Target, adenosylmethionine decarboxylase proenzyme from Magnetococcaceae: MKIQQLIVDAYRCRGPLDDADLLIHSMTQAADLVGAQRVGEAQLRYVPHGVTAVLFLAESHILISTWPEHALAMVDVLLCNPQMNPYQAWQVMAQLLKPQGEVRFHEHIREIGAMPAQEKPFA

Starting design, a 71-residue minibinder: LPPGVREYPLAEGAVLRVDERRNEVSLEMPGMSATLRIYDPSAEVAVRVIDEFIRLVDEERVEYESRRRRR

The two are predicted to dock like this:
């Protein structure tokens, strides 16, 4: 099985980087656009600011980590269906994040069963 | 407390809150708060999501503490 991962470093973001609810909402819209099934969400909020938001999908996730003091957002789009385009998910989130500087993309295609595993826990 | 909500005081000023009606778990602690909500509570999905949440919180605590020491 092939897993697609898109890592995005977005600079000089003018969007609301400290608003975890808006970040999750944008991630929800992105997941729905690409047809991923949402199963849960997590929000980590740091003092004095900064968010790590995660949207859990049936077999994968979308994650946004923000540093408002640096106007920086880092996005992780992990999709297990090769018919889902992670750049389309990014484009939805970019409308909220509003990067005004560089946007760096790092793509990874991973094959399950070829690596020593850090297994997902299963009880 | 609202019906179905429980709170558990923990060490070092942390508070764990469980809201059964909303399928939510939250952790309040100095410097960080974390909340998990599960949309579909099938047992296999819920266990996976909870484990990933615990790992995320633990990893982010370590990363946050490390950055503060370097400042």
């Amino acid at each position: 099985m092939k897993i697609q991962q898109l890592i995005v470093d977005a600079y000089r973001c003018r969007g609301p980087l400290d608003d975890a609810d808006l970040l999750i909402h944008s991630m929800t819209q992105a997941a729905d656009l690409v047809g991923a099934q949402r199963v849960g969400e997590a929000q980590l909020r740091y003092v004095p600011h900064g968010v790590t938001a995660v949207l859990f999908l049936a077999e994968s996730h979308i994650l946004i980590s923000t540093w408002p003091e640096h106007a920086l957002a880092m996005v992780d789009v992990l999709l297990c269906n090769p018919q889902m385009n992670p750049y389309q998910a990014w484009q939805v989130m970019a409308q909220l994040l509003k990067p005004q500087g560089e946007v760096r993309f790092h793509e990874h295609i991973r094959e399950i069963g070829a690596m020593p595993a850090q297994e997902k826990p299963f009880a | 407390l609202p019906p179905g909500v429980r709170e558990y005081p923990l060490a070092e000023g942390a508070v764990l809150r469980v809201d059964e009606r909303r399928n939510e778990v939250s952790l309040e602690m100095p410097g960080m708060s974390a909340t998990l909500r599960i949309y579909d509570p099938s047992a296999e999905v819920a266990v996976r999501v909870i484990d990933e949440f615990i790992r995320l919180v633990d990893e982010e605590r370590v990363e946050y503490e490390s950055r503060r020491r370097r400042r």

The site centred on the target strand running from Val39 to Val47. The binder's fourth strand paired with it through backbone hydrogen bonds, while the binder's helix lay across target Leu44, Tyr46 and Phe56 and reached Trp67. All structures and binding outcomes here are computed predictions, and none came from an assay.

## Round 1: E44F

E44F was predicted to be neutral. Neither glutamate nor phenylalanine at this binder helix position held a lasting contact with the target, so the new ring apparently found nothing to bury against. Binder Arg67 also left target Trp67. The parent sequence was kept.

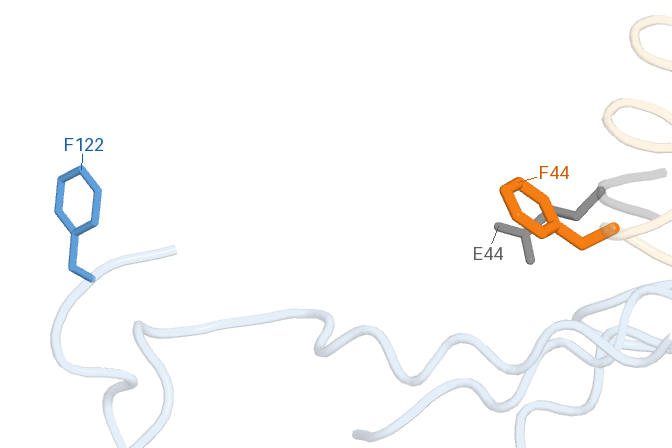
E44F near target Phe122, with the old side chain gray, the new one orange and the target blue. Dashes in these pictures mark polar contacts in a single prediction; the text follows the consensus of the predictions, so the two can differ.

## Round 2: D40H

D40H was predicted to be tolerated. Binder Asp40, in the loop after the pairing strand, only grazed target Val39, and histidine did the same. The negative charge seemed dispensable, but removing it gained nothing, and the parent sequence stood.

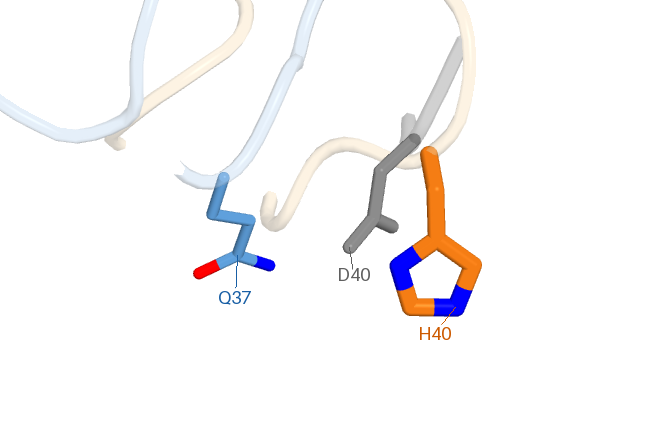
D40H beside target Gln37.

## Round 3: L36Y+R48A

L36Y+R48A was predicted to be severely damaging and was dropped. Binder Leu36, on the strand, had rested against target Phe56, while Arg48, on the helix, had hydrogen-bonded to the backbone of target Leu57 and Ala58. The variant could not be placed reliably. Tyrosine may have crowded the interface, and alanine has no side-chain donors, but the two effects could not be separated.

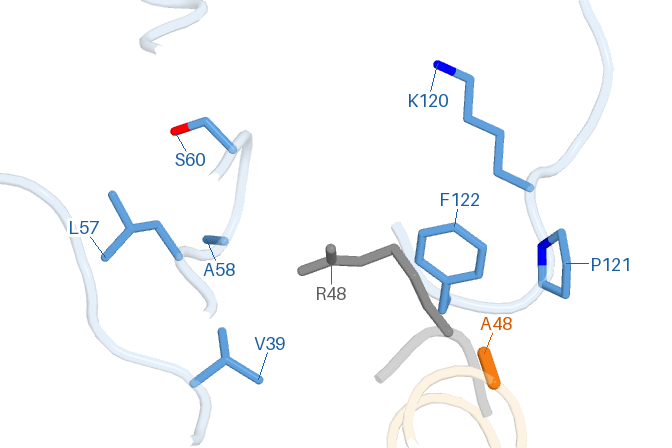
R48A with target residues including Leu57, Ala58 and Ser60.

## Round 4: I38N+Y39F

I38N+Y39F was expected to hurt greatly and was discarded. Binder Ile38, on the strand, had brushed target Val39 and Gly40. Its loop neighbour Tyr39 had covered target Arg38 through Glu41 and Leu55, with hydrogen bonds to Glu41 and the Val39 backbone. No trustworthy binding arrangement emerged, leaving open whether the polar asparagine or the missing hydroxyl was responsible.

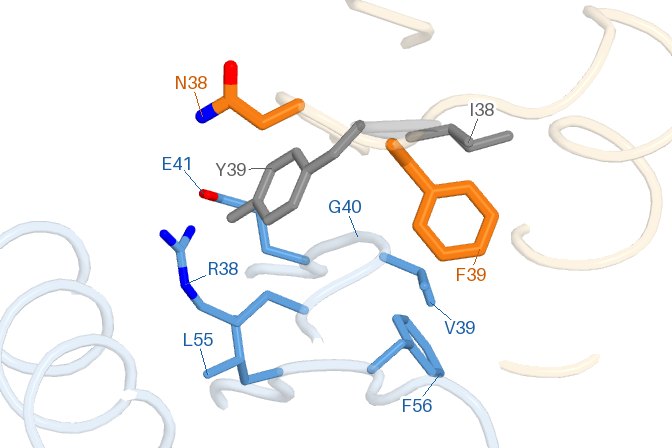
I38N+Y39F laid onto the earlier design's pose, with target Arg38 through Glu41, Leu55 and Phe56.

## Round 5: Y39L

Y39L was predicted to be neutral and was not adopted. Leucine kept the backbone bond to target Val39 and the packing along Arg38 to Gly40, but gave up Glu41 and Leu55. Binder Arg37 formed a salt bridge with Glu41 and Asp40 bonded to the Val39 backbone, perhaps compensating, while Arg48 lost its bond to target Leu57. Since the tyrosine hydroxyl was expendable here, I38N became the likelier suspect in round 4.

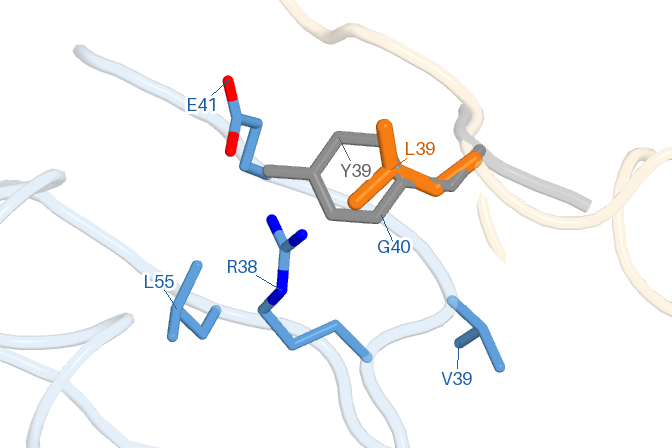
Y39L against target Arg38 through Glu41 and Leu55.

## Round 6: D51W+R67V

D51W+R67V was predicted to be tolerated, leaving the parent sequence in place. Both swaps lay on the binder's helix. Position 51 engaged the target with neither side chain, and the short valine lost the contact Arg67 had made with target Trp67. As in round 1, that contact appeared to count for little.

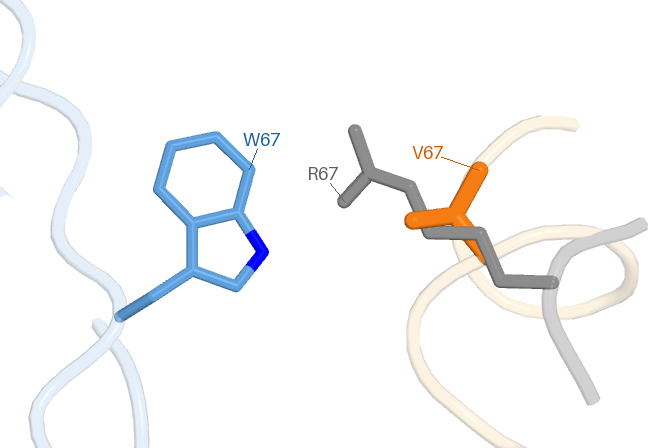
R67V beside target Trp67.

## Round 7: R37K+V49L

R37K+V49L was predicted to be advantageous and became the parent sequence. On the binder's strand, Lys37 kept the backbone bond to target Glu41 and also lay against that acidic residue. On the helix, Val49 had touched target Phe56, whereas the longer leucine reached both Phe56 and Val39. Fuller coverage of this hydrophobic patch was a plausible explanation, although neither swap was tried alone.

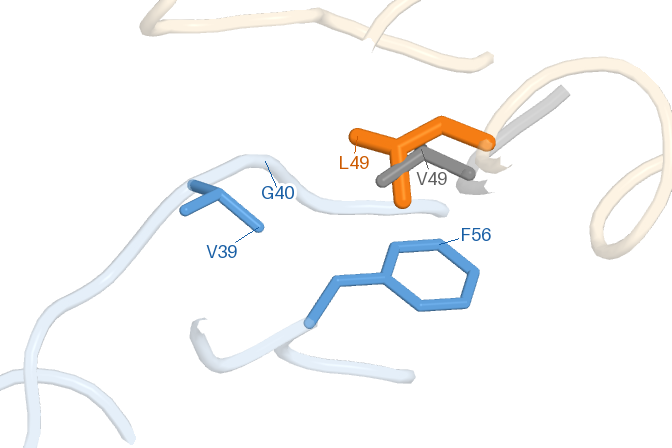
V49L with target Val39, Gly40 and Phe56.

## Round 8: V57E+R71Y

V57E+R71Y was expected to hurt and was rejected. Binder helix position 57 skimmed target Leu44 before and after, while the terminal position 71 stayed clear of the target. Binder Lys37 no longer packed against target Glu41. A carboxylate beside the nonpolar Leu44 may have been costly, but the contacts did not settle the cause.

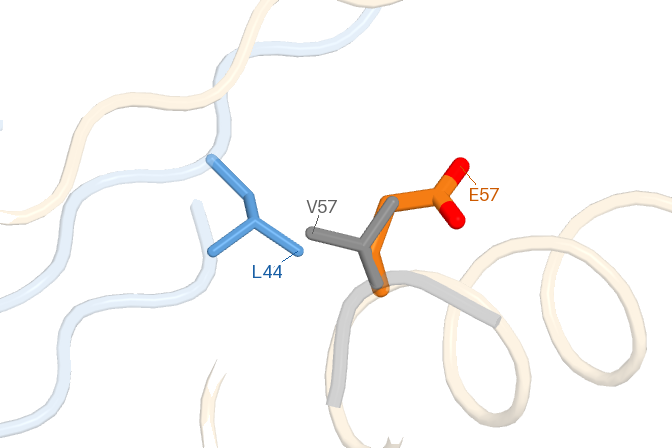
V57E next to target Leu44.

## Round 9: A34I

A34I was predicted to be strongly deleterious, so alanine stayed. Both side chains at this binder strand position packed against target Leu44, and the contacts alone did not explain the loss. The likely problem was space: with the strands held together by backbone bonds, a bulky branched residue may not have fitted where a methyl group did.

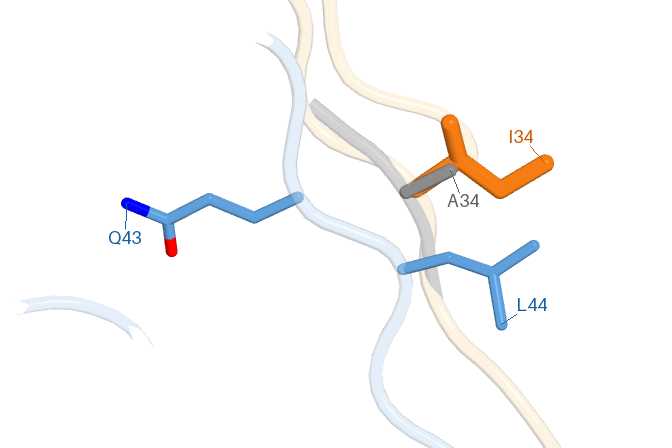
A34I with target Gln43 and Leu44.

## Round 10: L49H+E52K

A large penalty was predicted for L49H+E52K, and this damaging pair was dropped. On the binder's helix, His49 still met target Val39 and Phe56, and Lys52 lay on Phe56 as glutamate had. Binder Lys37 lost its packing on target Glu41. Polar histidine probably suited the hydrophobic patch poorly, though the charge reversal could also have contributed.

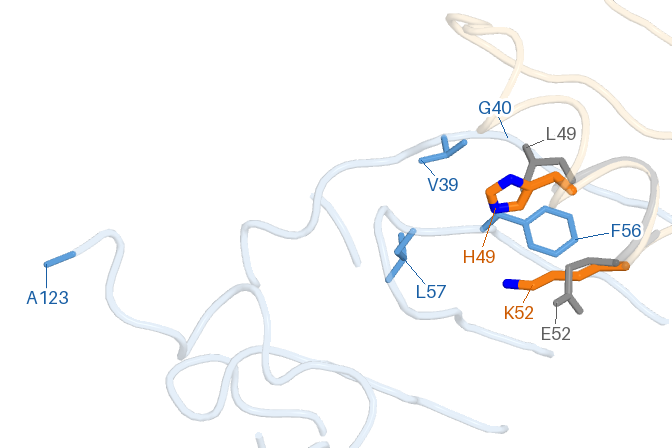
L49H+E52K with target residues including Val39, Phe56 and Leu57.

## Round 11: T35I

T35I was predicted to be neutral, and the parent sequence was unchanged. This binder strand position bonded to target Gln43 through its backbone in both designs. Such bonds do not involve the side chain, and threonine and isoleucine both suit strands, which probably explained the indifference.

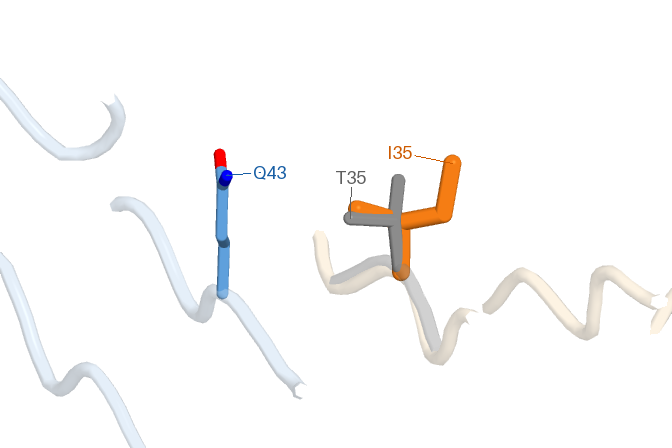
T35I opposite target Gln43.

## Round 12: E60K

E60K was expected to help and was carried forward as the parent sequence. Binder Glu60, on the helix, had packed against target Leu44, Tyr46 and Thr52 and hydrogen-bonded to the latter two. Lysine kept the packing on Leu44 and Thr52 but bonded to Ser65 instead. Farther along, binder Glu63 settled against target Trp67, and Tyr64 gained bonds to the backbone of target Val51 and Thr66. Lysine's long nonpolar stem and polar tip seemed to suit this mixed surface, perhaps letting the helix sit more closely.

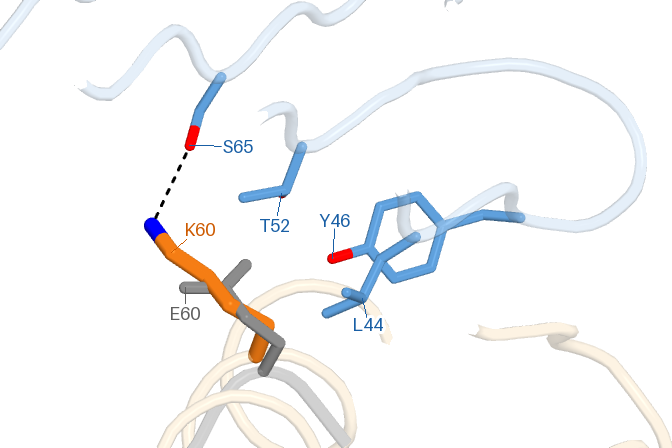
E60K among target Leu44, Tyr46, Thr52 and Ser65.

## Round 13: M32H+R48F

M32H+R48F was predicted to be deleterious and was not kept. On the binder's strand, histidine preserved methionine's contact with target Tyr46. On the helix, phenylalanine lost touch with the target, giving up the bonds from Arg48 to the backbone of Leu57, Ala58 and Ser60. That loss was the more visible explanation, although neither this round nor round 3 changed Arg48 alone.

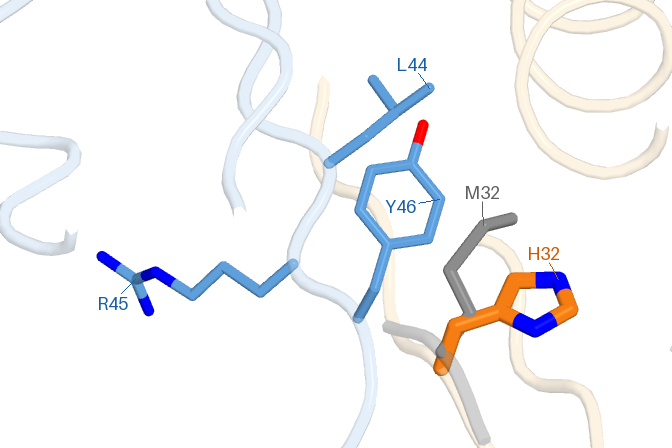
M32H with target Leu44, Arg45 and Tyr46.

## Round 14: L49A

L49A was expected to hurt badly, and leucine was retained. Alanine on the binder's helix no longer reached target Val39 or Phe56. Contacts also vanished between binder Lys37, Lys60 and Glu63 and target Glu41, Ser65 and Trp67, respectively. This single swap suggested that nonpolar bulk at position 49 helped seat the whole binder.

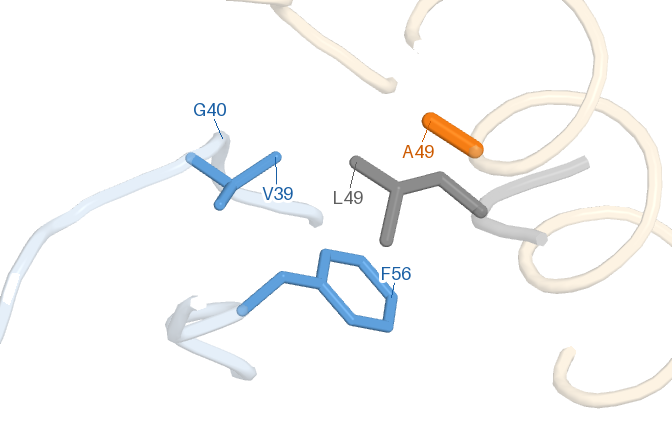
L49A facing target Val39, Gly40 and Phe56.

## Round 15: E52N

E52N was predicted to be tolerated but did not displace the parent sequence. Asparagine at this binder helix position stayed on target Phe56 and added Phe122, while binder Arg48 lost its bond to the target Leu57 backbone. A negative charge was apparently unnecessary here.

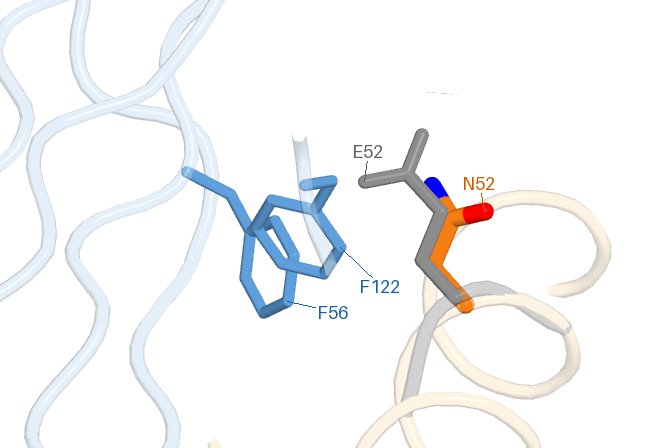
E52N with target Phe56 and Phe122.

## Round 16: D40E+Y64A

D40E+Y64A was predicted to be neutral and was set aside. The binder's loop position 40 still only grazed target Val39. On the helix, Ala64 kept contact with target Tyr46 but lost tyrosine's packing on Trp67 and its bonds to the Val51 and Thr66 backbone. Binder Leu56, Val57 and Lys60 also shed some packing. However, binder Arg67 took up contacts with Tyr46 and the Thr66 backbone, possibly offsetting the losses.

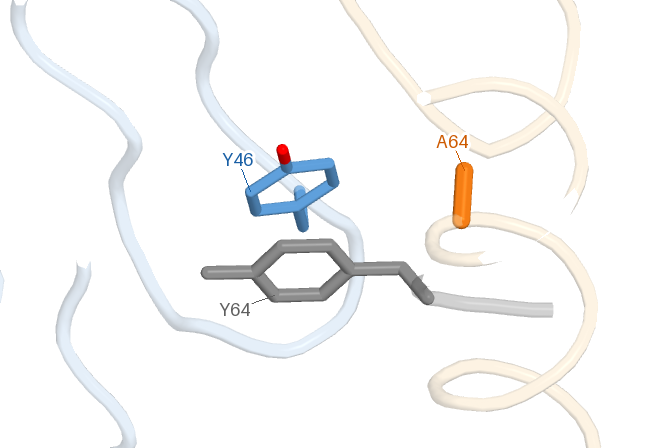
Y64A beside target Tyr46, with the old binder laid onto the new pose.

## Round 17: T35I+Y64A

T35I+Y64A was predicted to be tolerated, with no advance on the parent sequence. Binder Ile35 kept its backbone bond to target Gln43 and now packed against it too. Ala64 brought the same losses as before, and binder Arg67 again stepped in, while Glu63 hydrogen-bonded to target Trp67. This end of the helix seemed to have more than one workable arrangement.

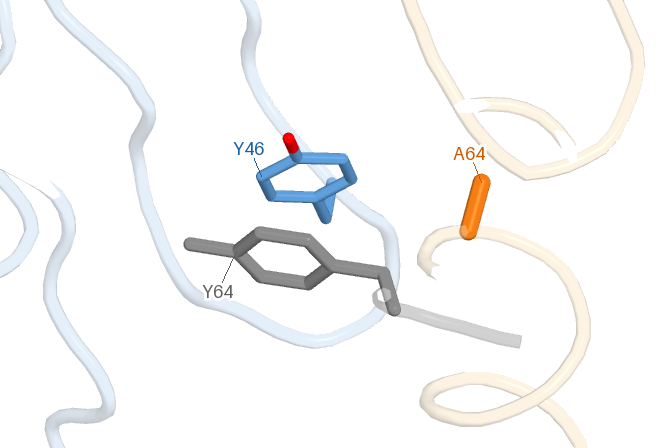
Y64A and target Tyr46, with the old binder superimposed on the new pose.

## Round 18: V57W+R68D

V57W+R68D was predicted to be neutral and was not taken up. On the binder's helix, tryptophan touched target Leu44 more lightly than valine had. Aspartate lost Arg68's salt bridge with target Glu69 and its bond to the His49 backbone. Binder Tyr64 gained a bond to the target Val47 backbone, while Lys37, Leu56 and Lys60 lost some packing. The contacts did not explain why these losses cost so little.

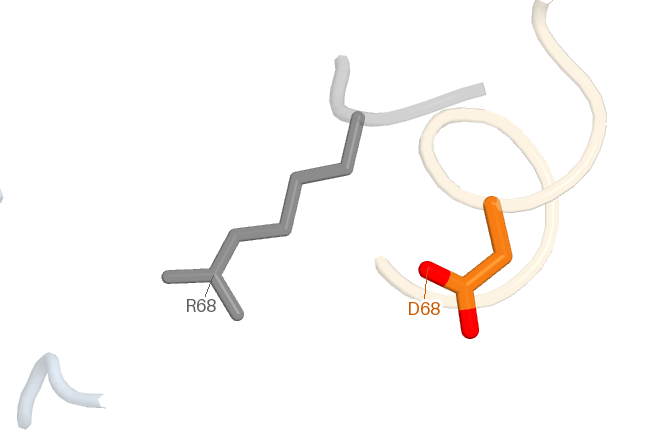
R68D, with the old binder laid onto the new pose and no target residue close enough to draw.

## The resulting design

The best design carried R37K+V49L+E60K. It was predicted to bind better than the starting design, with a confidently modelled interface.

Final sequence: LPPGVREYPLAEGAVLRVDERRNEVSLEMPGMSATLKIYDPSAEVAVRLIDEFIRLVDEKRVEYESRRRRR

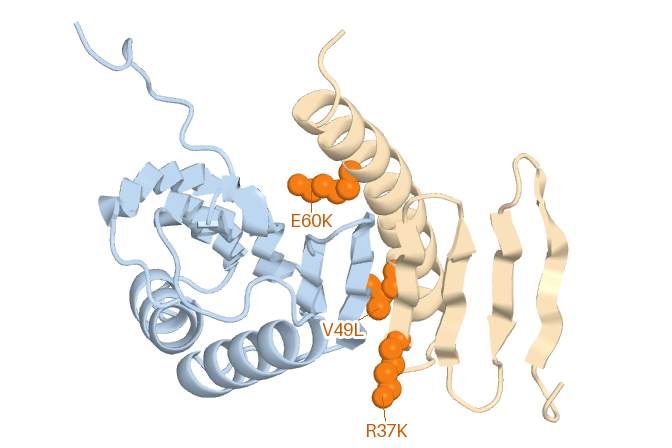
The final complex, with the target pale blue, the binder pale orange and the side chains that differ from the start as orange spheres.

## What this target wants

The predictions favored a binder strand paired with target Val39 to Val47 through the backbones of binder positions 31, 33, 35, 37 and 39. Side chains had some freedom at 35 and 39, but position 34, against target Leu44, favored small alanine over isoleucine.

On the helix, the predictions favored leucine at binder position 49, covering target Val39 and Phe56, and lysine at 60, lying across target Leu44 and Thr52 to reach Ser65. Binder Leu36, Ile38 and Arg48 looked worth preserving, the last for its bonds to the target backbone, although that evidence came only from paired swaps, as did the support for Lys37.

The clearest things to avoid were bulk at binder position 34 and a short side chain at 49. Histidine at 49 and glutamate at 57 were also suspect. Aromatic rings at 44 and 51, which made no lasting target contact, brought no predicted gain, and the contacts of binder Tyr64, Arg67 and Arg68 appeared replaceable or dispensable.